Antibody Substitutions Against a Thermonuclease Family Protein

The target is a thermonuclease family protein from Georhizobium profundi.

Target sequence: MITMLMTLPDCTGPNRAERGLTCLVDGDTGWESGRNWRYEGIDAPEISRPECEREKVLGHMATDRLRELMAGGYEIEWLDRSGRYGRELATIRLADGRDAGEVLIADGLAQRWPNEGNIWCGR

Starting antibody Fv, with heavy (HC) and light (LC) chains each numbered sequentially: VH: QVQLQQPGAELVKPGASVKLSCKASGYTFDNYFMHWVKQRPGHGLEWIGEILAKYGFANYNEKIQKKATLTADKSSSTAFMQLSSLTSEDSAVYYCARAEGALVLDVWGAGTTVTVSS VL: DILLTQSPAILSVSPGERVSFSCRASQSAGSPVHWYQQRTNGSPRLLIKYSILLESGIPSRFSGSGSGTDFTLSINSVESEDIANYYCQQAYSLPFTFGSGTKLEIK

Predicted structure:
Amino acid sequence: MITMLMTLPDCTGPNRAERGLTCLVDGDTGWESGRNWRYEGIDAPEISRPECEREKVLGHMATDRLRELMAGGYEIEWLDRSGRYGRELATIRLADGRDAGEVLIADGLAQRWPNEGNIWCGR
Amino acid sequence: QVQLQQPGAELVKPGASVKLSCKASGYTFDNYFMHWVKQRPGHGLEWIGEILAKYGFANYNEKIQKKATLTADKSSSTAFMQLSSLTSEDSAVYYCARAEGALVLDVWGAGTTVTVSS
Amino acid sequence: DILLTQSPAILSVSPGERVSFSCRASQSAGSPVHWYQQRTNGSPRLLIKYSILLESGIPSRFSGSGSGTDFTLSINSVESEDIANYYCQQAYSLPFTFGSGTKLEIK
Repeated sequence: MITMLMTLPDCTGPNRAERGLTCLVDGDTGWESGRNWRYEGIDAPEISRPECEREKVLGHMATDRLRELMAGGYEIEWLDRSGRYGRELATIRLADGRDAGEVLIADGLAQRWPNEGNIWCGR
Repeated sequence: QVQLQQPGAELVKPGASVKLSCKASGYTFDNYFMHWVKQRPGHGLEWIGEILAKYGFANYNEKIQKKATLTADKSSSTAFMQLSSLTSEDSAVYYCARAEGALVLDVWGAGTTVTVSS
Repeated sequence: DILLTQSPAILSVSPGERVSFSCRASQSAGSPVHWYQQRTNGSPRLLIKYSILLESGIPSRFSGSGSGTDFTLSINSVESEDIANYYCQQAYSLPFTFGSGTKLEIK
């Protein structure tokens, strides 16, 4: 029996809502069928504006880990409210019942929000 | 299963360099940090640094004198640590260890004993 | 640097007794504090991760507790195979640091 693994791509290009994209931006942000979600209660390392190279690397690692987790099957749990940038707050339930954000925290690839500062750069 | 293979011993002369290897198997080598830890006789464990092959990223313990250079070869799934300008203080067991996620050292090699002797 | 102080340096107990290992951090280490066992001539073996979580394959007689600055590893009924050195490690702040270790001896 061969099981095909389906993984989300990185988000590229503009007009993602209109294009109906399903893709990942980073470890706490993505798109689901044209809806921009922000993971509730976690803070992943920054890829775009990191405070150090290690943070950027960990940000990519967090994104790759989330992609791997979601490839096993997932459901977006929408919270029906928006964060400070107008993104829809959500959590992600994995097929085995785990919360993807809690897995990222346990792997050291995210912090709880509010966070304890920038632990990624070790200051 | 996940395994890290290290040579058992290296005998080197003071002032020389040595390149230690850590060959990984049983997982996707590129996607995990590999850490290096030093243990001198009668001393505890000291973190040397980490490397992530996928992004060509290495990071070192800034609080100790830099002796190590970390590299990795994706095609052979092997991490390397080169120790330079060796003295008797560098005689130790050197472990490689895989990180689960970013923070937990869940699989360790058996260690390489480096002896610096005239 | 977060300094981890382990006390006592040596614990000597009889088989079947409960023993606890103390690890104290010089400043908050949050929850990413891990415990390792190292038998003579062996490499470190992960026992407890994130202060409280038992690693898969580790006997249930091992447990961990604590957060912030005070962390404890416990063995509820010591067995002869538990003769080893035990190290705590913080992964909260760079550089990652290890405690000085506590040696367990069994009478």

Nothing was measured: every structure and every effect on binding is a model's prediction.

The first trial is HC Tyr55His, in CDR-H2. The tyrosine lies against target Val57 and His60 and hydrogen-bonds to Asp64. Does predicted binding drop?

Prediction: Yes, it drops, so the starting design stays. Histidine keeps only the Val57 contact, probably because it is too short to reach Asp64.

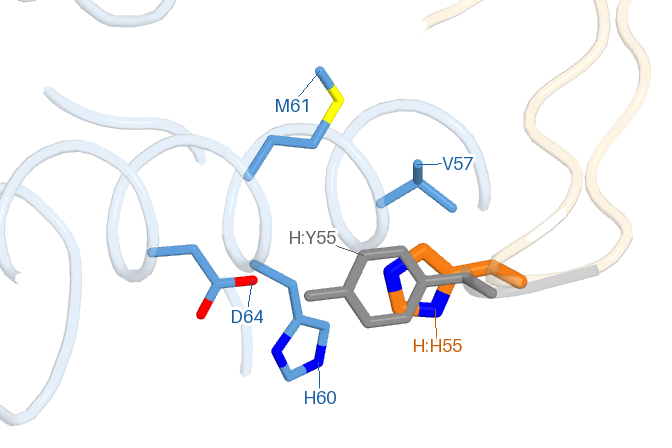
HC Tyr55His near target Val57, His60 and Asp64, with the old side chain gray, the new one orange and target residues blue. The close-ups each come from a single predicted structure, whose polar contacts are dashed; some don't hold up in repeat predictions, and the text doesn't count them.

In LC Ile52Thr/Phe96Trp, the CDR-L2 isoleucine has no lasting target contact and the CDR-L3 phenylalanine grazes target Arg54. How would this variant fare against the starting design?

Prediction: Likely on par, and it is not kept. Both positions remain peripheral, though HC Phe33 gains contact with target Val57.

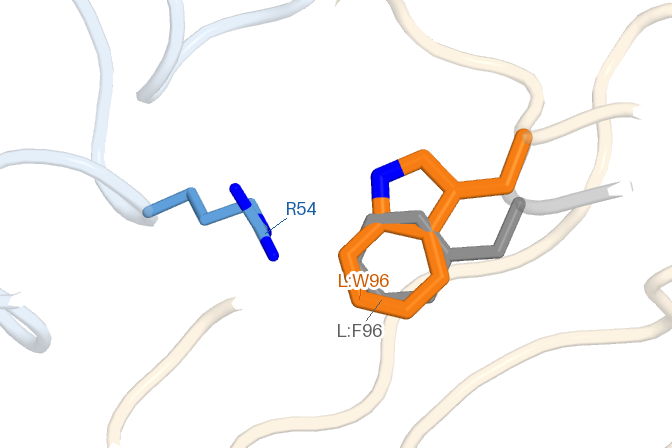
LC Phe96Trp beside target Arg54.

LC Pro32Tyr replaces a CDR-L1 proline that makes no consistent contact with the target. Can it be regarded as beneficial?

Prediction: Yes, and it becomes the best design so far. The tyrosine rests on target Ile119, probably covering a hydrophobic surface that proline could not reach.

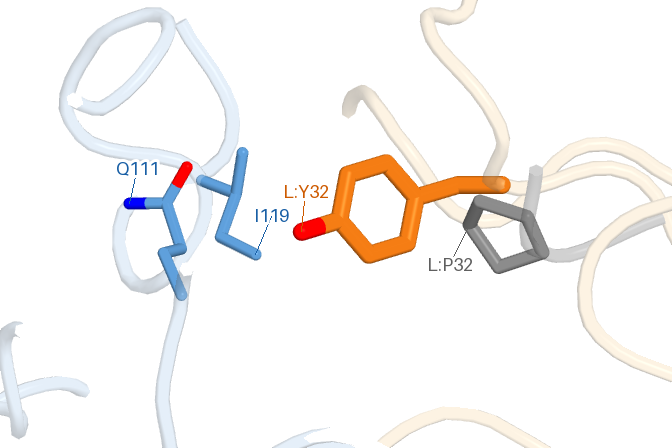
LC Pro32Tyr with target Gln111 and Ile119.

Judge HC Leu103Thr, in CDR-H3, where leucine sits against target Gly108. Does modelled binding drop?

Prediction: No, it climbs, and Thr103 is carried forward. Threonine only brushes target Arg54, while LC Leu94 loses its contact with that arginine. These contacts do not explain the gain.

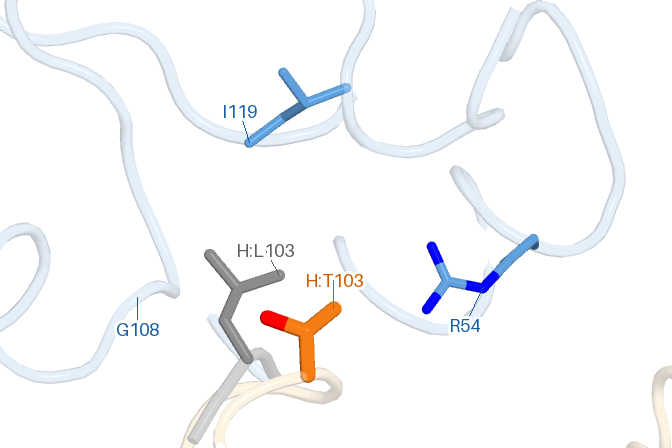
HC Leu103Thr with target Arg54, Gly108 and Ile119.

HC Glu100, in CDR-H3, sits near the like-charged target Asp107. Were the binder to carry HC Glu100His, how would it compare with the best design so far?

Prediction: Likely about the same, so Glu100 stays. Histidine touches Asp107 and hydrogen-bonds to it. The chemistry looks more suitable, yet brings no clear advantage here.

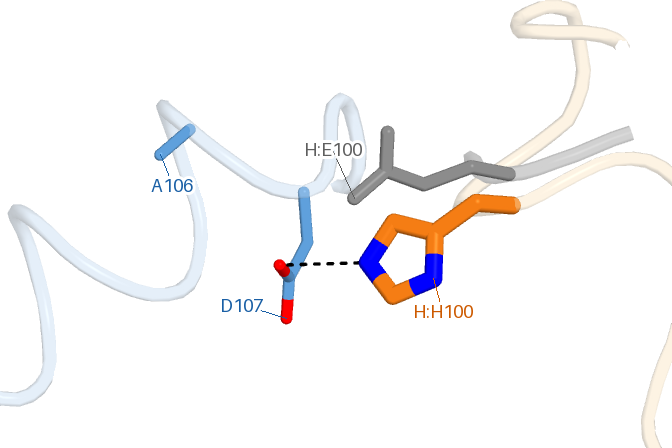
HC Glu100His beside target Ala106 and Asp107.

The next trial combines HC Glu100His with LC Phe96Trp, replacing the acid near target Asp107 and the ring at the edge of target Arg54. Is the pair beneficial?

Prediction: No, it is inconsequential and is set aside. Histidine again bonds to Asp107, and tryptophan contacts target Arg54 and Gly122. However, HC Tyr55 loses its hydrogen bond to target Asp64, which may offset those additions.

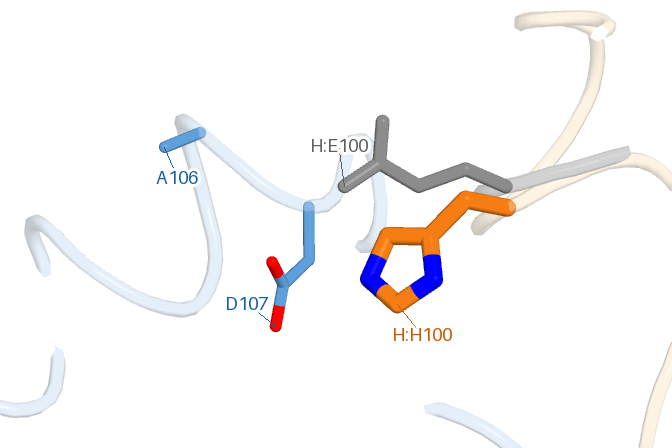
HC Glu100His next to target Ala106 and Asp107.

Judge LC Gly30Asp/Tyr32Gly, in CDR-L1. Gly30 skims target Glu116, while Tyr32 now hydrogen-bonds to target Gln111 and lies against Glu116 and Ile119. Does predicted binding drop?

Prediction: Yes, it drops, and neither substitution is kept. Asp30 forms a salt bridge with target Arg112, but Gly32 has no stable contact, and CDR-L3 loses hydrogen bonds to the backbone of target Glu116 and Gly122. The new charge pair apparently cannot make up for these losses.

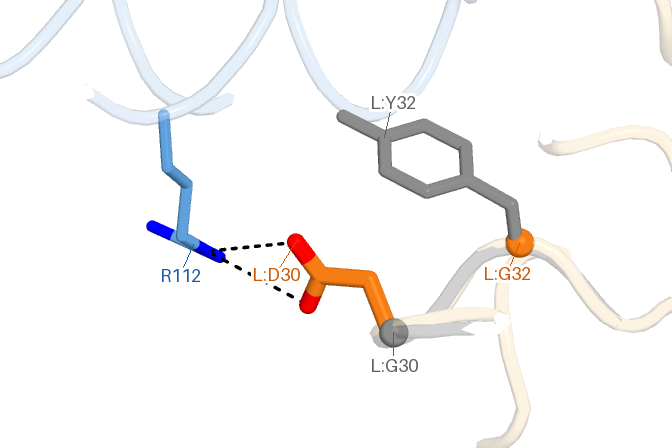
LC Gly30Asp/Tyr32Gly near target Arg112, with the old binder laid onto the new pose.

HC Glu50, in CDR-H2, forms a salt bridge with target Arg54, and HC Gly101, in CDR-H3, shares a backbone hydrogen bond with target Asp107. How would HC Glu50Tyr/Gly101Tyr fare against the best design so far?

Prediction: Likely far worse, so it is discarded. No reliable binding arrangement emerges. Losing the salt bridge or crowding the interface with two large rings could be responsible; this trial cannot say which.

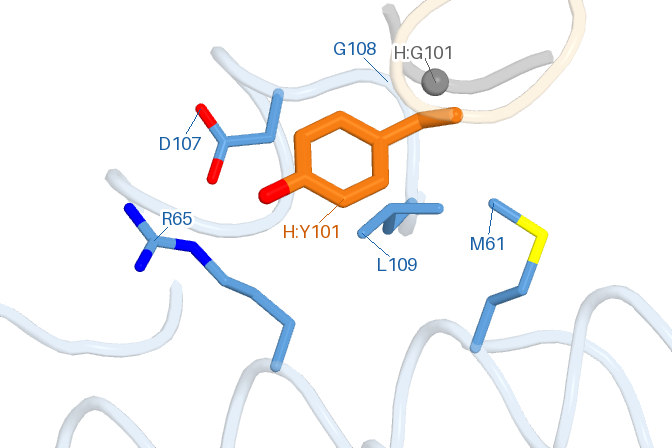
HC Gly101Tyr near target Met61, Arg65, Asp107 and Leu109, with the variant laid onto the earlier design's pose.

HC Ala58Val/Gly101Tyr changes a CDR-H2 alanine that stays clear of the target, along with the glycine bonded to target Asp107. Can it be regarded as beneficial?

Prediction: Yes, and both substitutions are carried forward. Val58 makes no lasting contact, whereas Tyr101 nestles among target Met61, Arg65, Asp107 and Leu109 and hydrogen-bonds to Arg65. HC Glu100 also no longer presses close to Asp107. The tyrosine is the likelier contributor, though it is not tested alone, and its fit here casts suspicion on Glu50Tyr in the previous trial.

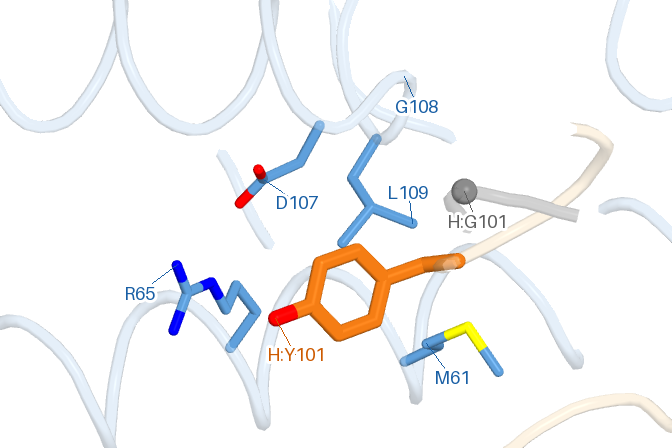
HC Gly101Tyr among target Met61, Arg65, Asp107 and Leu109.

Judge HC Tyr101Glu/LC Leu53Asn. The tyrosine holds the contacts just described, and the CDR-L2 leucine lightly touches target Ala106. Does computed binding drop?

Prediction: Yes, sharply, and the pair is rejected. Glu101 contacts target Ala106 and Asp107 but gives up Met61, Arg65 and Leu109, while Asn53 has no stable contact. An acid beside Asp107 is probably a poor replacement for the ring, although the LC substitution may contribute.

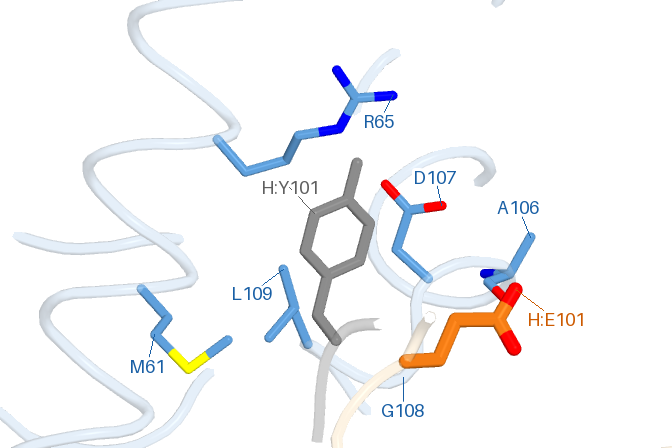
HC Tyr101Glu with target Met61, Arg65, Ala106, Asp107 and Leu109.

HC Tyr101Lys/LC Ser31Gly replaces the same tyrosine and a CDR-L1 serine that grazes target Glu116. How would it compare with the best design so far?

Prediction: Likely far worse, so Tyr101 and Ser31 stay. Lysine touches target Asp107 and Leu109 but brings its positive charge close to Arg65; Gly31 still grazes Glu116. Neither trial isolates HC position 101, but together they suggest that a site flanked by opposite charges suits a neutral ring better than either charge.

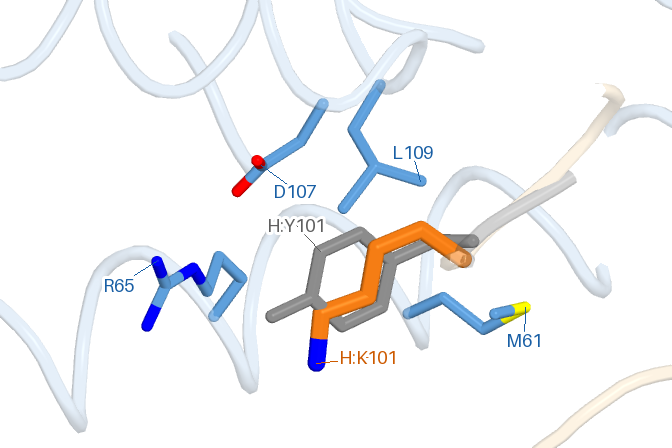
HC Tyr101Lys with target Met61, Arg65, Asp107 and Leu109.

HC Phe33, in CDR-H1, rests on target Val57 and Met61. Is HC Phe33Ser beneficial?

Prediction: No, it is detrimental and is not kept. Serine hardly reaches Met61. Although HC Tyr55 picks up contact with that methionine, a small polar side chain probably leaves this hydrophobic stretch of helix poorly covered.

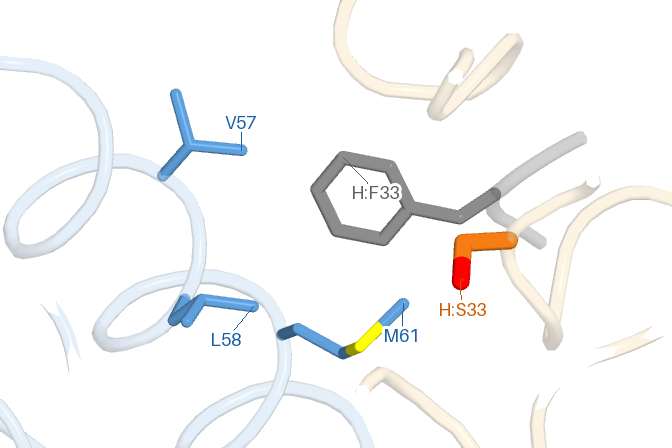
HC Phe33Ser facing target Val57, Leu58 and Met61.

Judge LC Tyr92His, in CDR-L3. The tyrosine lies on target Ile119 and hydrogen-bonds to the backbone of Glu116. Does predicted binding drop?

Prediction: No, it holds steady, and Tyr92 stays. Histidine retains the Ile119 contact, but the Glu116 bond disappears, as does the one from LC Ser93 to target Gly122. Ring packing may matter more here than those bonds.

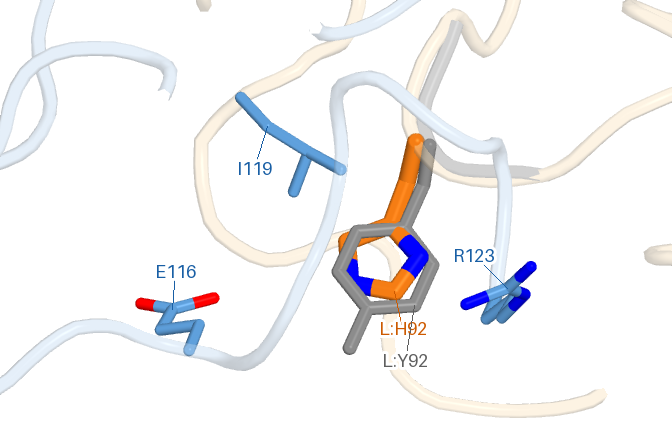
LC Tyr92His with target Glu116, Ile119 and Arg123.

HC Phe57, in CDR-H2, covers target Glu53, Arg54 and Val57. Were the binder to carry HC Phe57Leu, how would it fare against the best design so far?

Prediction: Likely worse, so phenylalanine stays. Leucine touches the same residues, perhaps less snugly than a flat ring. HC Phe33 also loses target Val57, HC Leu52 loses target Met61, and LC Ser93 loses its bond to target Gly122.

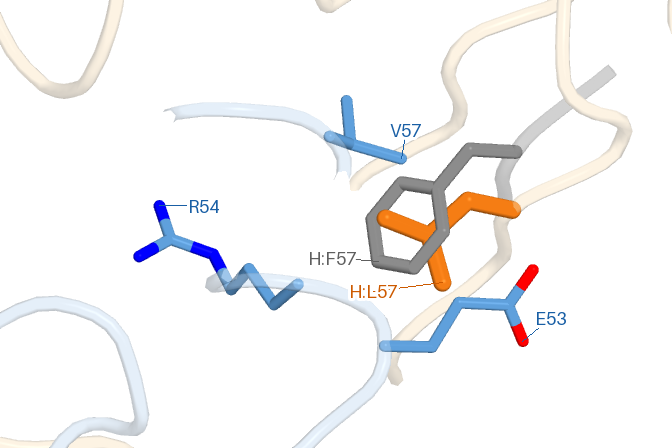
HC Phe57Leu against target Glu53, Arg54 and Val57.

LC Tyr32Ala/Tyr92Ser replaces two rings that lie on target Ile119, the second also bonded to the Glu116 backbone. Can this be regarded as beneficial?

Prediction: No, it is detrimental and is set aside. Ala32 has no lasting contact, Ser92 only brushes Ile119, and LC Ser93 and Leu94 lose their hydrogen bonds to target Gly122. Uncovering Ile119 is a plausible cause, though the two substitutions cannot be separated.

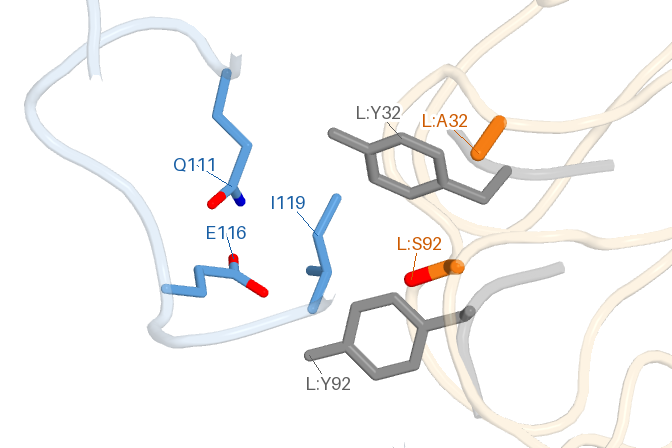
LC Tyr32Ala/Tyr92Ser with target Gln111, Glu116 and Ile119.

Judge HC Phe33Leu/Glu100His. Phe33 contacts target Val57 and Met61, and Glu100 now only skims target Asp107. Does modelled binding drop?

Prediction: No, it climbs, and both are kept. Leu33 holds Met61, and His100 hydrogen-bonds to Asp107. HC Ala102 gains contact with target Met61 and Leu109, plus a backbone hydrogen bond to Asp107. Leucine may stay hydrophobic while making room for CDR-H3. Still, His100 made little difference in an earlier design and Leu33 is never tested alone, so the credit belongs to the pair.

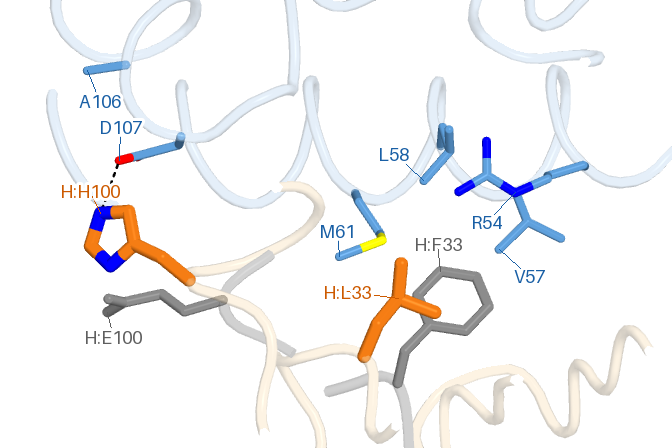
HC Phe33Leu/Glu100His with target Val57, Leu58, Met61 and Asp107.

This design is the best overall, predicted to bind far better than the start and with a confidently modelled interface. It carries HC Phe33Leu/Ala58Val/Glu100His/Gly101Tyr/Leu103Thr and LC Pro32Tyr.

Its sequence: VH: QVQLQQPGAELVKPGASVKLSCKASGYTFDNYLMHWVKQRPGHGLEWIGEILAKYGFVNYNEKIQKKATLTADKSSSTAFMQLSSLTSEDSAVYYCARAHYATVLDVWGAGTTVTVSS VL: DILLTQSPAILSVSPGERVSFSCRASQSAGSYVHWYQQRTNGSPRLLIKYSILLESGIPSRFSGSGSGTDFTLSINSVESEDIANYYCQQAYSLPFTFGSGTKLEIK

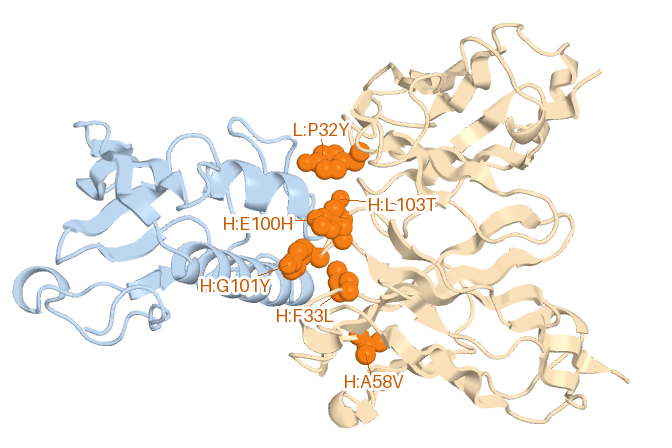
The whole final complex, with the target pale blue, the binder pale orange and side chains that differ from the start as orange spheres.

Along the target helix from Glu53 to Arg65, the predictions favor a hydrophobic side chain at HC 33, phenylalanine at HC 57 and a tyrosine at HC 55 that reaches target Asp64. HC Glu50 and Lys54 keep salt bridges to target Arg54 and Asp64, though neither is tested alone. Around target Asp107, they favor a neutral aromatic at HC 101, threonine over leucine at HC 103 and, alongside HC Leu33, histidine at HC 100. Over target Ile119, they favor tyrosine at LC 32 and a ring, tyrosine or histidine, at LC 92.

They argue against a charge at HC 101, serine at HC 33, shortening the aromatics at HC 55 and 57, and stripping the rings that cover target Ile119.